The binder covers a helical face of an Arm DNA-binding domain-containing protein from Pseudomonas, along with a nearby loop and the loop that ends the target chain shown. It is a nanobody (VHH), with binding loops CDR1, CDR2 and CDR3, and its residues are numbered sequentially along the chain. Every structure and every effect on binding described here comes from computation rather than experiment.

Target sequence: MPKLTAKLIENLKDYGKYDDGDGLRLVIRKSGKAWVLRYQLAGKRKEIGLGPYPHYGLKEARSRADTHRALIREGIDPLTESPLVF

Starting binder sequence: QVQLVESGGGSVQAGGSLRLSCAASGSSIGTYALAWFRQAPGKGREGVAVILLRTYYADAVKGRFTISQDNAKNTLYLQMNSLKPEDTAMYYCAARPLSSIRSFVIKLSDMDYWGQGTQVTVSS

Predicted complex (target, then binder):
């Protein structure tokens, strides 16, 4: 599948899952549109929500996905770990 | 590249509520980790709430404060309910680009951009 564009997303109407690459998807359901990131950690496939579209646009979703991937590469599971603020 | 301006501070009696706003310009807040910090007189600056992919709160404010963002308005909020005299402080919004995040640990020194602060005073 080709990577998504902002113009393509504006015109998507059908329910389904639309890949942007490297596990990032826009998921369109009756309830709305949302970004998800599919990833693998410790041999298990996992999926985490990255927020609703259009509150997070394509640029913002990609940025959030990259941050999740950076954390996952360090062995941090964003589903189960919480930020600490000092 | 992002400029942050806080507003909504003021004086309120204990038990009251305030909503702080942090208007951002220059960049989309949707590409930043966002936080509220506070500093009481004579004390160090401490973290209050953060949005880093998800929301997290200091124990002292959990259940009373809510951090949120409105990307369409490019604005970060802090809803403060059930205010106590110990919440009296200068409140600052802060941002760090998501591209710079390498762990879930956010330190005061890690924040790249700051507002000038808004005063919150809670009287008994």
């Amino acid at each position: 599948m080709p990577k998504l564009t902002a113009k393509l997303i504006e015109n998507l109407k059908d329910y389904g899952k639309y890949d942007d690459g490297d596990g990032l998807r826009l998921v369109i359901r009756k309830s709305g549109k949302a970004w998800v990131l599919r990833y693998q950690l410790a041999g298990k496939r996992k999926e985490i929500g990255l927020g609703p579209y259009p509150h997070y646009g394509l640029k913002e979703a990609r940025s959030r996905a990259d941050t999740h991937r950076a954390l996952i590469r360090e062995g941090i599971d964003p589903l189960t770990e919480s930020p600490l603020v000092f | 590249q992002v400029q942050l301006v806080e507003s909504g501070g003021g004086s309120v009696q204990a038990g009251g509520s305030l909503r702080l706003s942090c208007a951002a310009s220059g960049s989309s807040i949707g590409t930043y980790a966002l936080a509220w910090f506070r500093q009481a007189p004579g004390k160090g600056r401490e973290g209050v709430a953060v949005i880093l992919l998800r929301t997290y709160y200091a124990d002292a404010v959990k259940g009373r404060f809510t951090i949120s963002q409105d990307n369409a308005k490019n604005t970060l909020y802090l809803q403060m309910n059930s205010l106590k005299p110990e919440d009296t402080a200068m409140y600052y919004c802060a941002a760090r680009p998501l591209s710079s995040i390498r762990s879930f640990v956010i330190k005061l020194s890690d924040m790249d951009y700051w507002g000038q602060g808004t005063q919150v005073t809670v009287s008994s």

Each candidate is made from the best design so far and compared with it. Mutations are always in the binder.

## Candidate 1

Q: Rank L52Y against the starting design: which is predicted to bind the target more strongly?

A: The starting design, which stays. In CDR2, L52 rests against the target's P83. With tyrosine, the binder has no reliable modelled placement, perhaps because a long, rigid ring fits poorly where leucine sits.

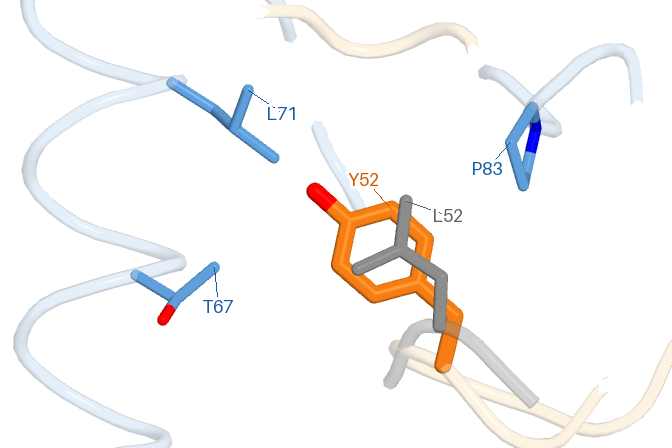
L52Y near target residues T67, L71 and P83, with the old side chain gray, the new one orange and the target's residues blue. The close-ups each come from a single predicted structure, whose polar contacts are dashed; the text goes by what most predictions agree on, which may be fewer bonds.

## Candidate 2

Q: Is the variant with F104D and L108A expected to bind the target worse?

A: Yes, worse, and both are dropped. In CDR3, F104 nestles among the target's L71, I76, P78, E81, S82 and P83, while L108 makes a backbone hydrogen bond with target F86. The variant's position is uncertain. Burying aspartate in that largely nonpolar pocket is probably costly, but the two mutations cannot be judged separately.

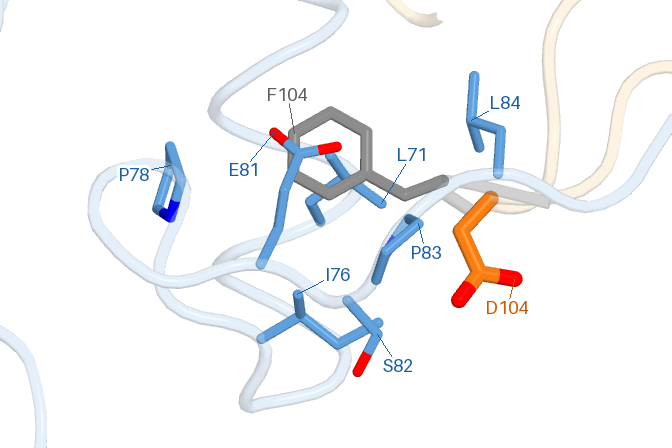
F104D among target residues L71, I76, P78 and P83.

## Candidate 3

Q: What does R54Y do to the binder's predicted affinity for the target?

A: It lowers it, so arginine stays. From CDR2, R54 hydrogen-bonds to the backbone of target P78, L79 and E81. Arginine can donate to several carbonyls at once, which tyrosine cannot. That may be why this variant yields no dependable model of the complex.

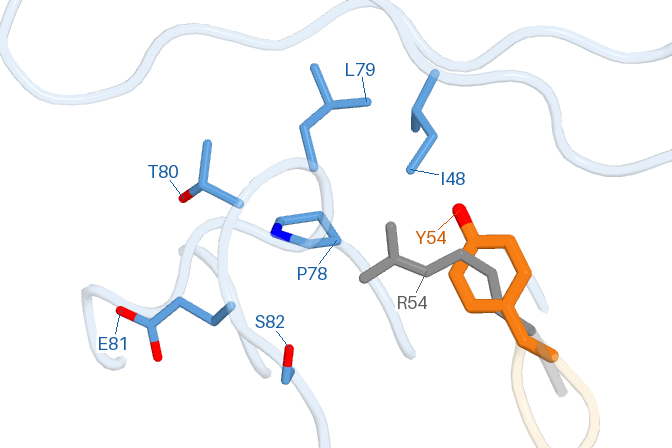
R54Y beside target residues P78, L79 and E81.

## Candidate 4

Q: Between Y56W and the best design so far, which binds more strongly in the model?

A: The variant appears far stronger and becomes the best design so far. In CDR2, Y56 lies against target P83, whereas tryptophan reaches both P83 and V85. Its broader ring plausibly covers this nonpolar stretch better. The gain comes even though binder L108 loses its backbone hydrogen bond with target F86.

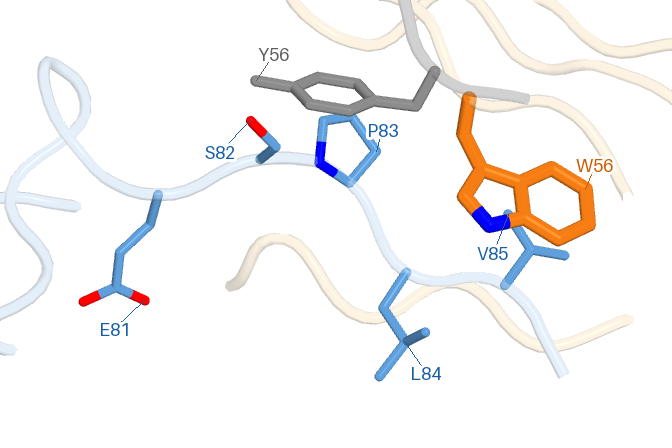
Y56W alongside target residues P83, L84 and V85.

## Candidate 5

Q: Is the variant with T31M and L52M predicted to bind worse?

A: Yes, far worse, and neither is kept. At CDR1 position 31, methionine meets the target's K59, E60 and S63, as threonine does. At position 52, it still touches target P83. These unchanged partners do not explain the drop, and either mutation could be responsible.

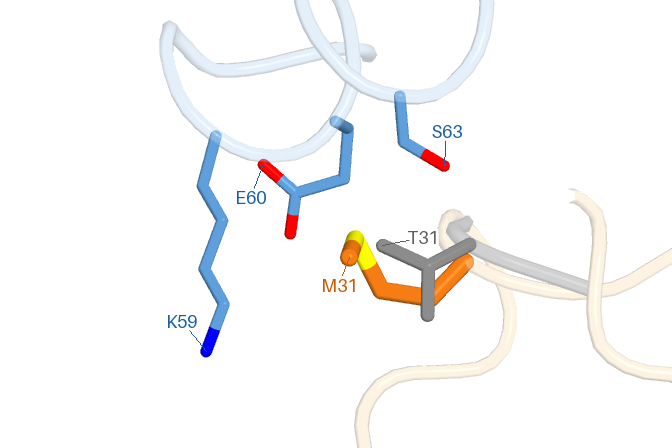
T31M next to target residues K59, E60 and S63.

## Candidate 6

Q: What does F104N do to the computed affinity?

A: It lowers it, so phenylalanine stays. Asparagine keeps the backbone hydrogen bond with target L84, touches I76 and adds a hydrogen bond to the S82 backbone. However, it gives up the ring's packing against L71, P78, E81, S82 and P83. Binder R54 also loses its bonds to target P78 and E81. New contacts from binder L53, R54 and V105 apparently cannot make up for a poorly filled pocket.

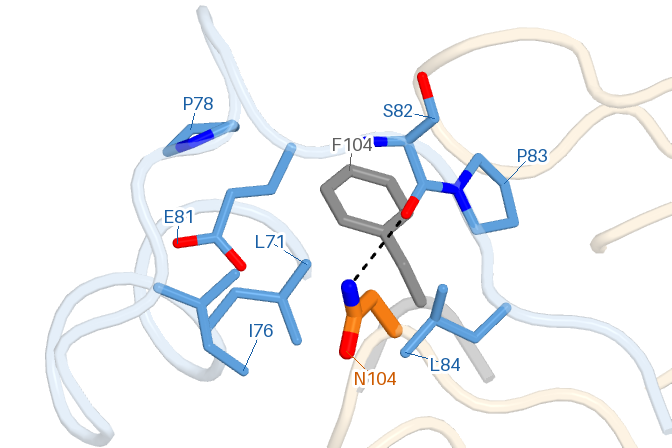
F104N among target residues L71, I76, P78, S82 and P83.

## Candidate 7

Q: Rank L98F against the best design so far: which has the stronger predicted binding?

A: The best design so far, by a wide margin, so leucine stays. In CDR3, L98 leans on R64 and T67 of the target helix, and its backbone hydrogen-bonds to T67. With phenylalanine, the binder cannot be placed with confidence. The ring may be too bulky this close to the helix.

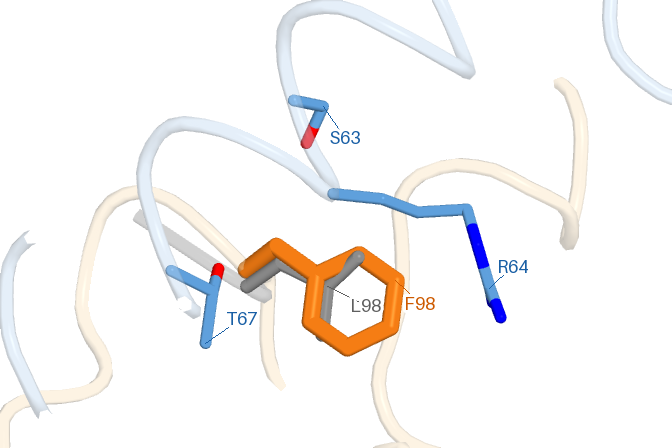
L98F beside target residues S63, R64 and T67.

## Candidate 8

Q: Is the I106F variant expected to bind worse?

A: Yes, much worse, and it is set aside. In CDR3, I106 pairs its backbone with that of target L84 and F86. Phenylalanine preserves this pairing and adds contact with V85. Elsewhere, binder L98 gains target S63, while binder L52 loses target P83. The larger side chain may disturb its neighbours, though the contacts alone do not account for so large a drop.

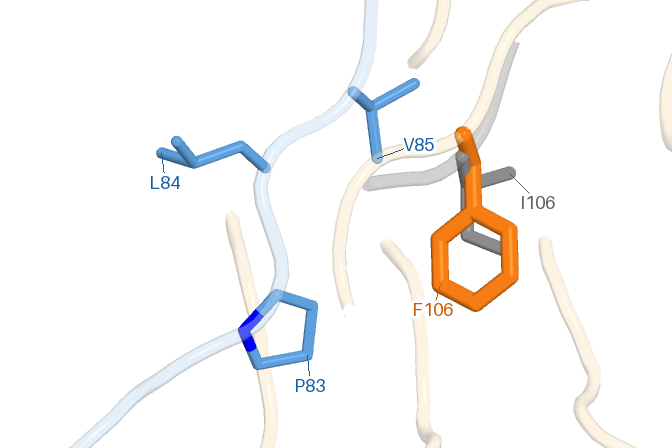
I106F near target residues P83, L84 and V85.

## Candidate 9

Q: What does L53E do to the modelled affinity?

A: It lowers it sharply, and the mutation is discarded. In the best design so far, L53 of CDR2 sits against H68 on the target helix. Glutamate leaves the binding arrangement uncertain. A likely reason is that this spot suits a nonpolar side chain, whereas a carboxylate is costly to shield from water.

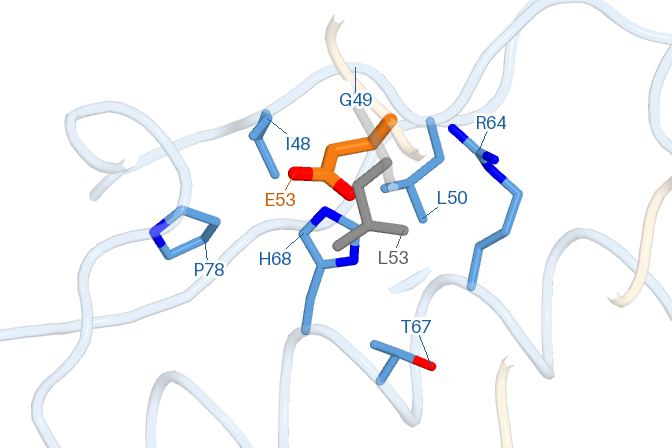
L53E near target residues R64, T67 and H68.

## Candidate 10

Q: Which is predicted to bind more strongly, L52F or the best design so far?

A: The best design so far, by a long way, and it stands. Phenylalanine keeps leucine's contact with target P83 and adds T67. Binder L108 regains its backbone bond with target F86, while binder R54 loses a hydrogen bond to target S82. Together with the tyrosine and methionine variants, this suggests that leucine's compact, branched shape matters more here than extra reach.

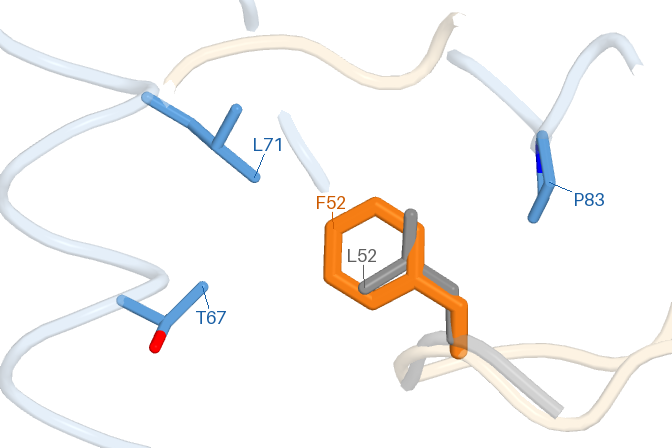
L52F near target residues T67, L71 and P83.

## Candidate 11

Q: Is the variant with I101V and M111F expected to bind worse?

A: No, better, and both CDR3 mutations are carried forward. Valine at 101 touches target T67 just as isoleucine does, and neither residue at 111 has a lasting contact with the target. Binder L98 loses its contact with target R64. The contacts do not explain the gain. A change in how CDR3 is supported is possible, but neither mutation can be credited alone.

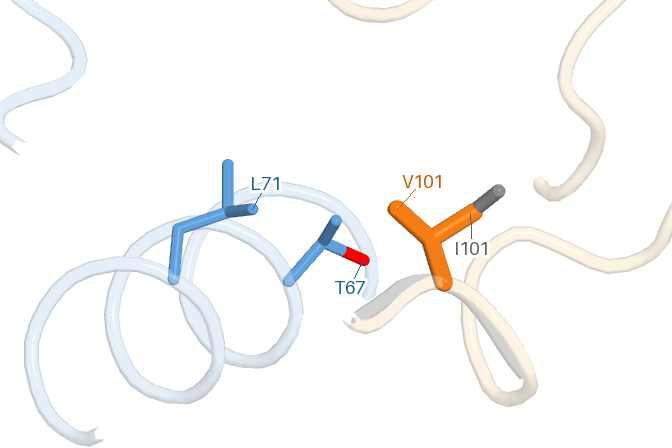
I101V beside target residues T67 and L71.

## Candidate 12

Q: What does V50I do to the predicted affinity?

A: It lowers it, so valine stays. Both side chains at this CDR2 position touch target V85, so the contacts show no clear cause. Isoleucine's extra carbon may crowd a spot that valine already fills.

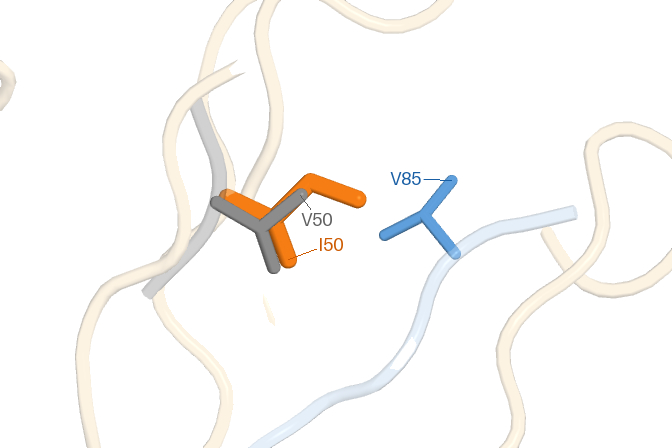
V50I next to target residue V85.

## Candidate 13

Q: Rank W56Y against the best design so far: which binds more strongly in the model?

A: The best design so far is much stronger, so tryptophan is retained. The restored tyrosine touches target P83 and V85, just as tryptophan does. Merely reaching V85 therefore seems insufficient, and the advantage probably lies in how fully the larger ring covers these residues.

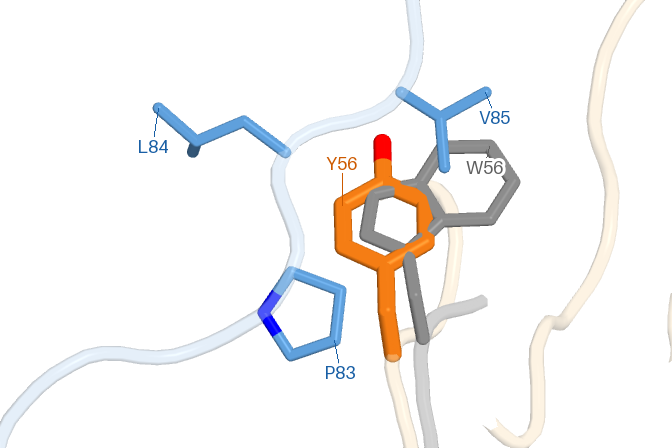
W56Y alongside target residues P83, L84 and V85.

## Candidate 14

Q: Is the variant with S28T and L53N predicted to bind worse?

A: Yes, far worse, and both are dropped. Before the change, S28 in CDR1 hydrogen-bonds to target E60, and L53 lies against target T67 and H68. Afterwards, no trustworthy placement emerges. A polar residue faring poorly at 53 would agree with L53E, but S28T may also contribute.

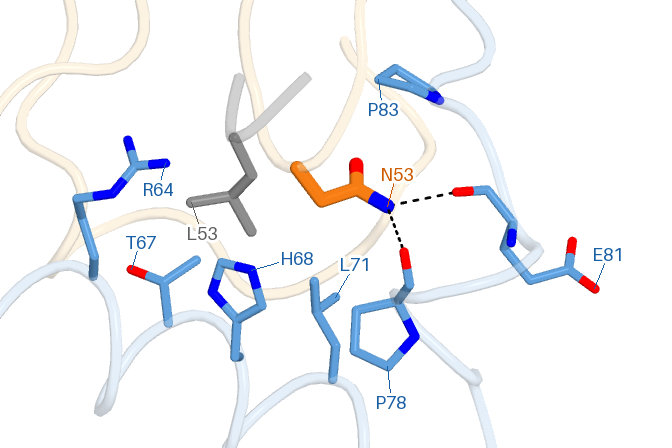
L53N near target residues R64, T67 and H68.

## Candidate 15

Q: What does T31S do to the computed affinity?

A: It lowers it greatly, so threonine stays. T31 fits against the target's K59, E60 and S63, whereas serine only grazes E60 and S63. Binder framework residue Q69 also loses its backbone hydrogen bond to target H55. Threonine's methyl group seems to help seat CDR1 against the helix.

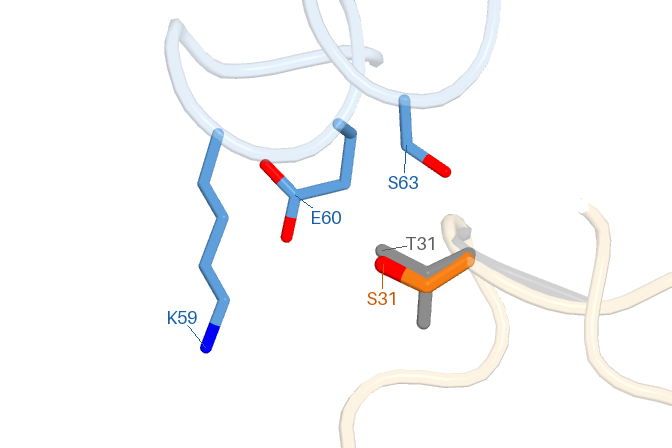
T31S next to target residues K59, E60 and S63.

## Candidate 16

Q: Between L53F and the best design so far, which is expected to bind more strongly?

A: The variant appears stronger and becomes the best design so far. Phenylalanine keeps leucine's contacts with target T67 and H68 and extends to R64. A flat nonpolar ring plausibly suits both the histidine and the long arginine side chain. Elsewhere, binder R54 gains target L79 and binder W56 gains target L84. Binder L98 shifts its packing from target T67 to R64, and binder T31 loses target K59.

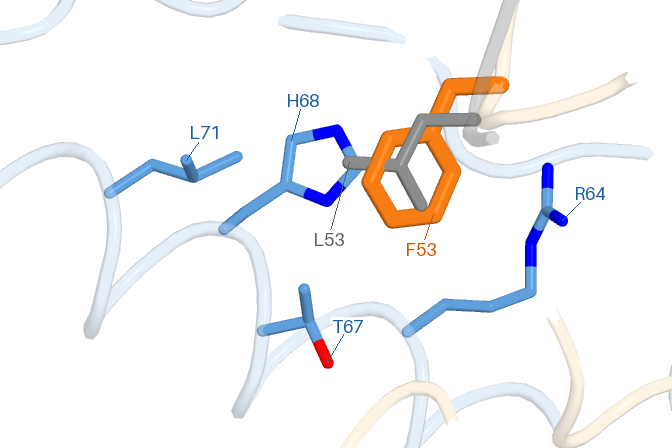
L53F near target residues R64, T67, H68 and L71.

## Candidate 17

Q: Is the F104Y variant predicted to bind worse?

A: Yes, worse, and it is not kept. Tyrosine retains most of phenylalanine's contacts, including the backbone bond with target L84, but loses P78. Binder R54 gains a hydrogen bond to target S82. The added hydroxyl probably shifts the ring in a pocket that, judging also from asparagine and aspartate, favors a wholly nonpolar side chain.

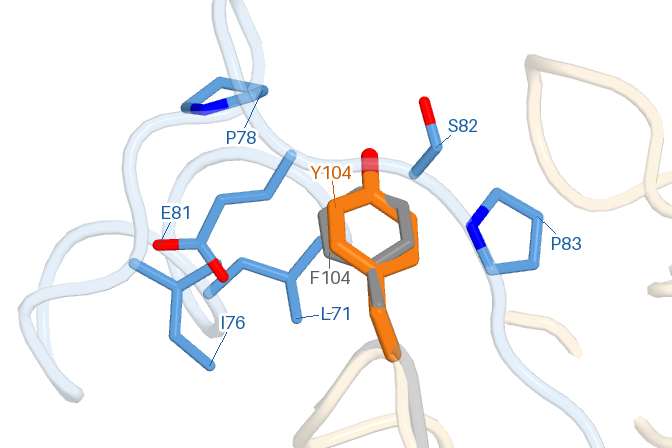
F104Y among target residues L71, I76, P78 and P83.

## Candidate 18

Q: What does R102Q do to the modelled affinity?

A: It lowers it, so arginine stays. In CDR3, R102 rests on target A70, while glutamine only brushes L71, E74 and I76. Binder R54 again gains a hydrogen bond to target S82. Arginine's longer chain may lie better along the helix, and its charge may suit this acidic neighbourhood, although no salt bridge is modelled.

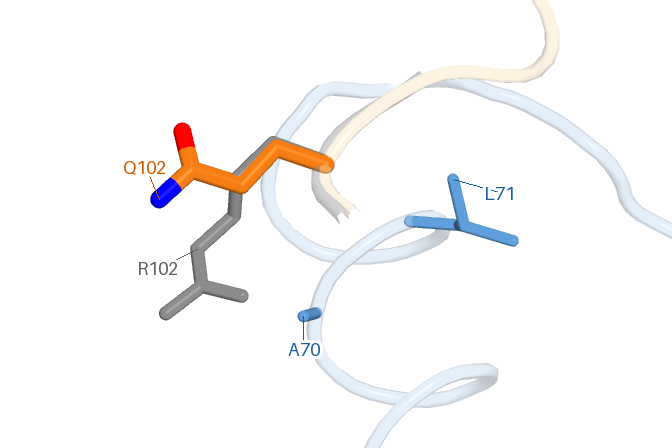
R102Q beside target residues A70 and L71.

## The resulting design

The overall best is candidate 16, which carries L53F, Y56W, I101V and M111F. Its interface is modelled with confidence, and it is predicted to bind far better than the starting design.

Final binder sequence: QVQLVESGGGSVQAGGSLRLSCAASGSSIGTYALAWFRQAPGKGREGVAVILFRTWYADAVKGRFTISQDNAKNTLYLQMNSLKPEDTAMYYCAARPLSSVRSFVIKLSDFDYWGQGTQVTVSS

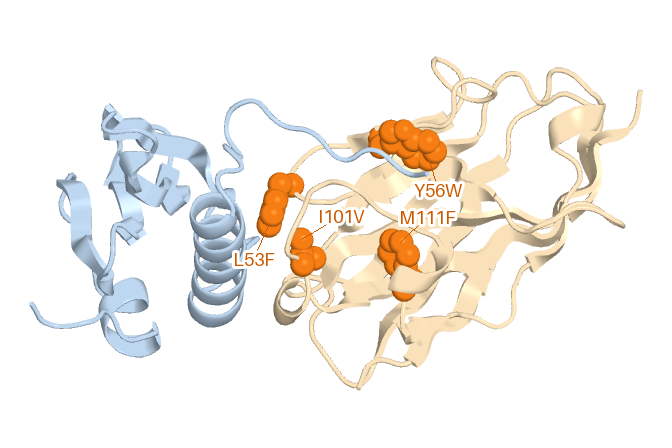
The whole final complex, with the target pale blue, the binder pale orange and the side chains that differ from the start as orange spheres.

## What this target wants

Along the target's terminal loop, the predictions favor nonpolar side chains of the right size. Binder F104 fills the pocket around target L71, I76, P78 and P83, and binder W56 covers target P83 to V85. Compact aliphatic residues suit binder positions 50, 52 and 106. Hydrogen bonds complete this side: binder R54 reaches the backbone of target P78, L79 and E81, while the backbones of binder F104 and I106 pair with target L84 and F86.

On the helix, the predictions favor phenylalanine at binder position 53, against target R64, T67 and H68, along with threonine at 31, leucine at 98 and arginine at 102. V101 and F111 are supported only as a pair. Binder S28 and N71 hydrogen-bond to target E60 and H55 respectively, though neither is tested alone.

The predictions argue against polar groups at binder positions 53 and 104, aromatic rings at 52, 54, 98 and 106, extra bulk at 50, and smaller side chains at 31, 56 and 102. Added contacts alone do not ensure better predicted binding, so each side chain needs to match the shape and chemistry of its site.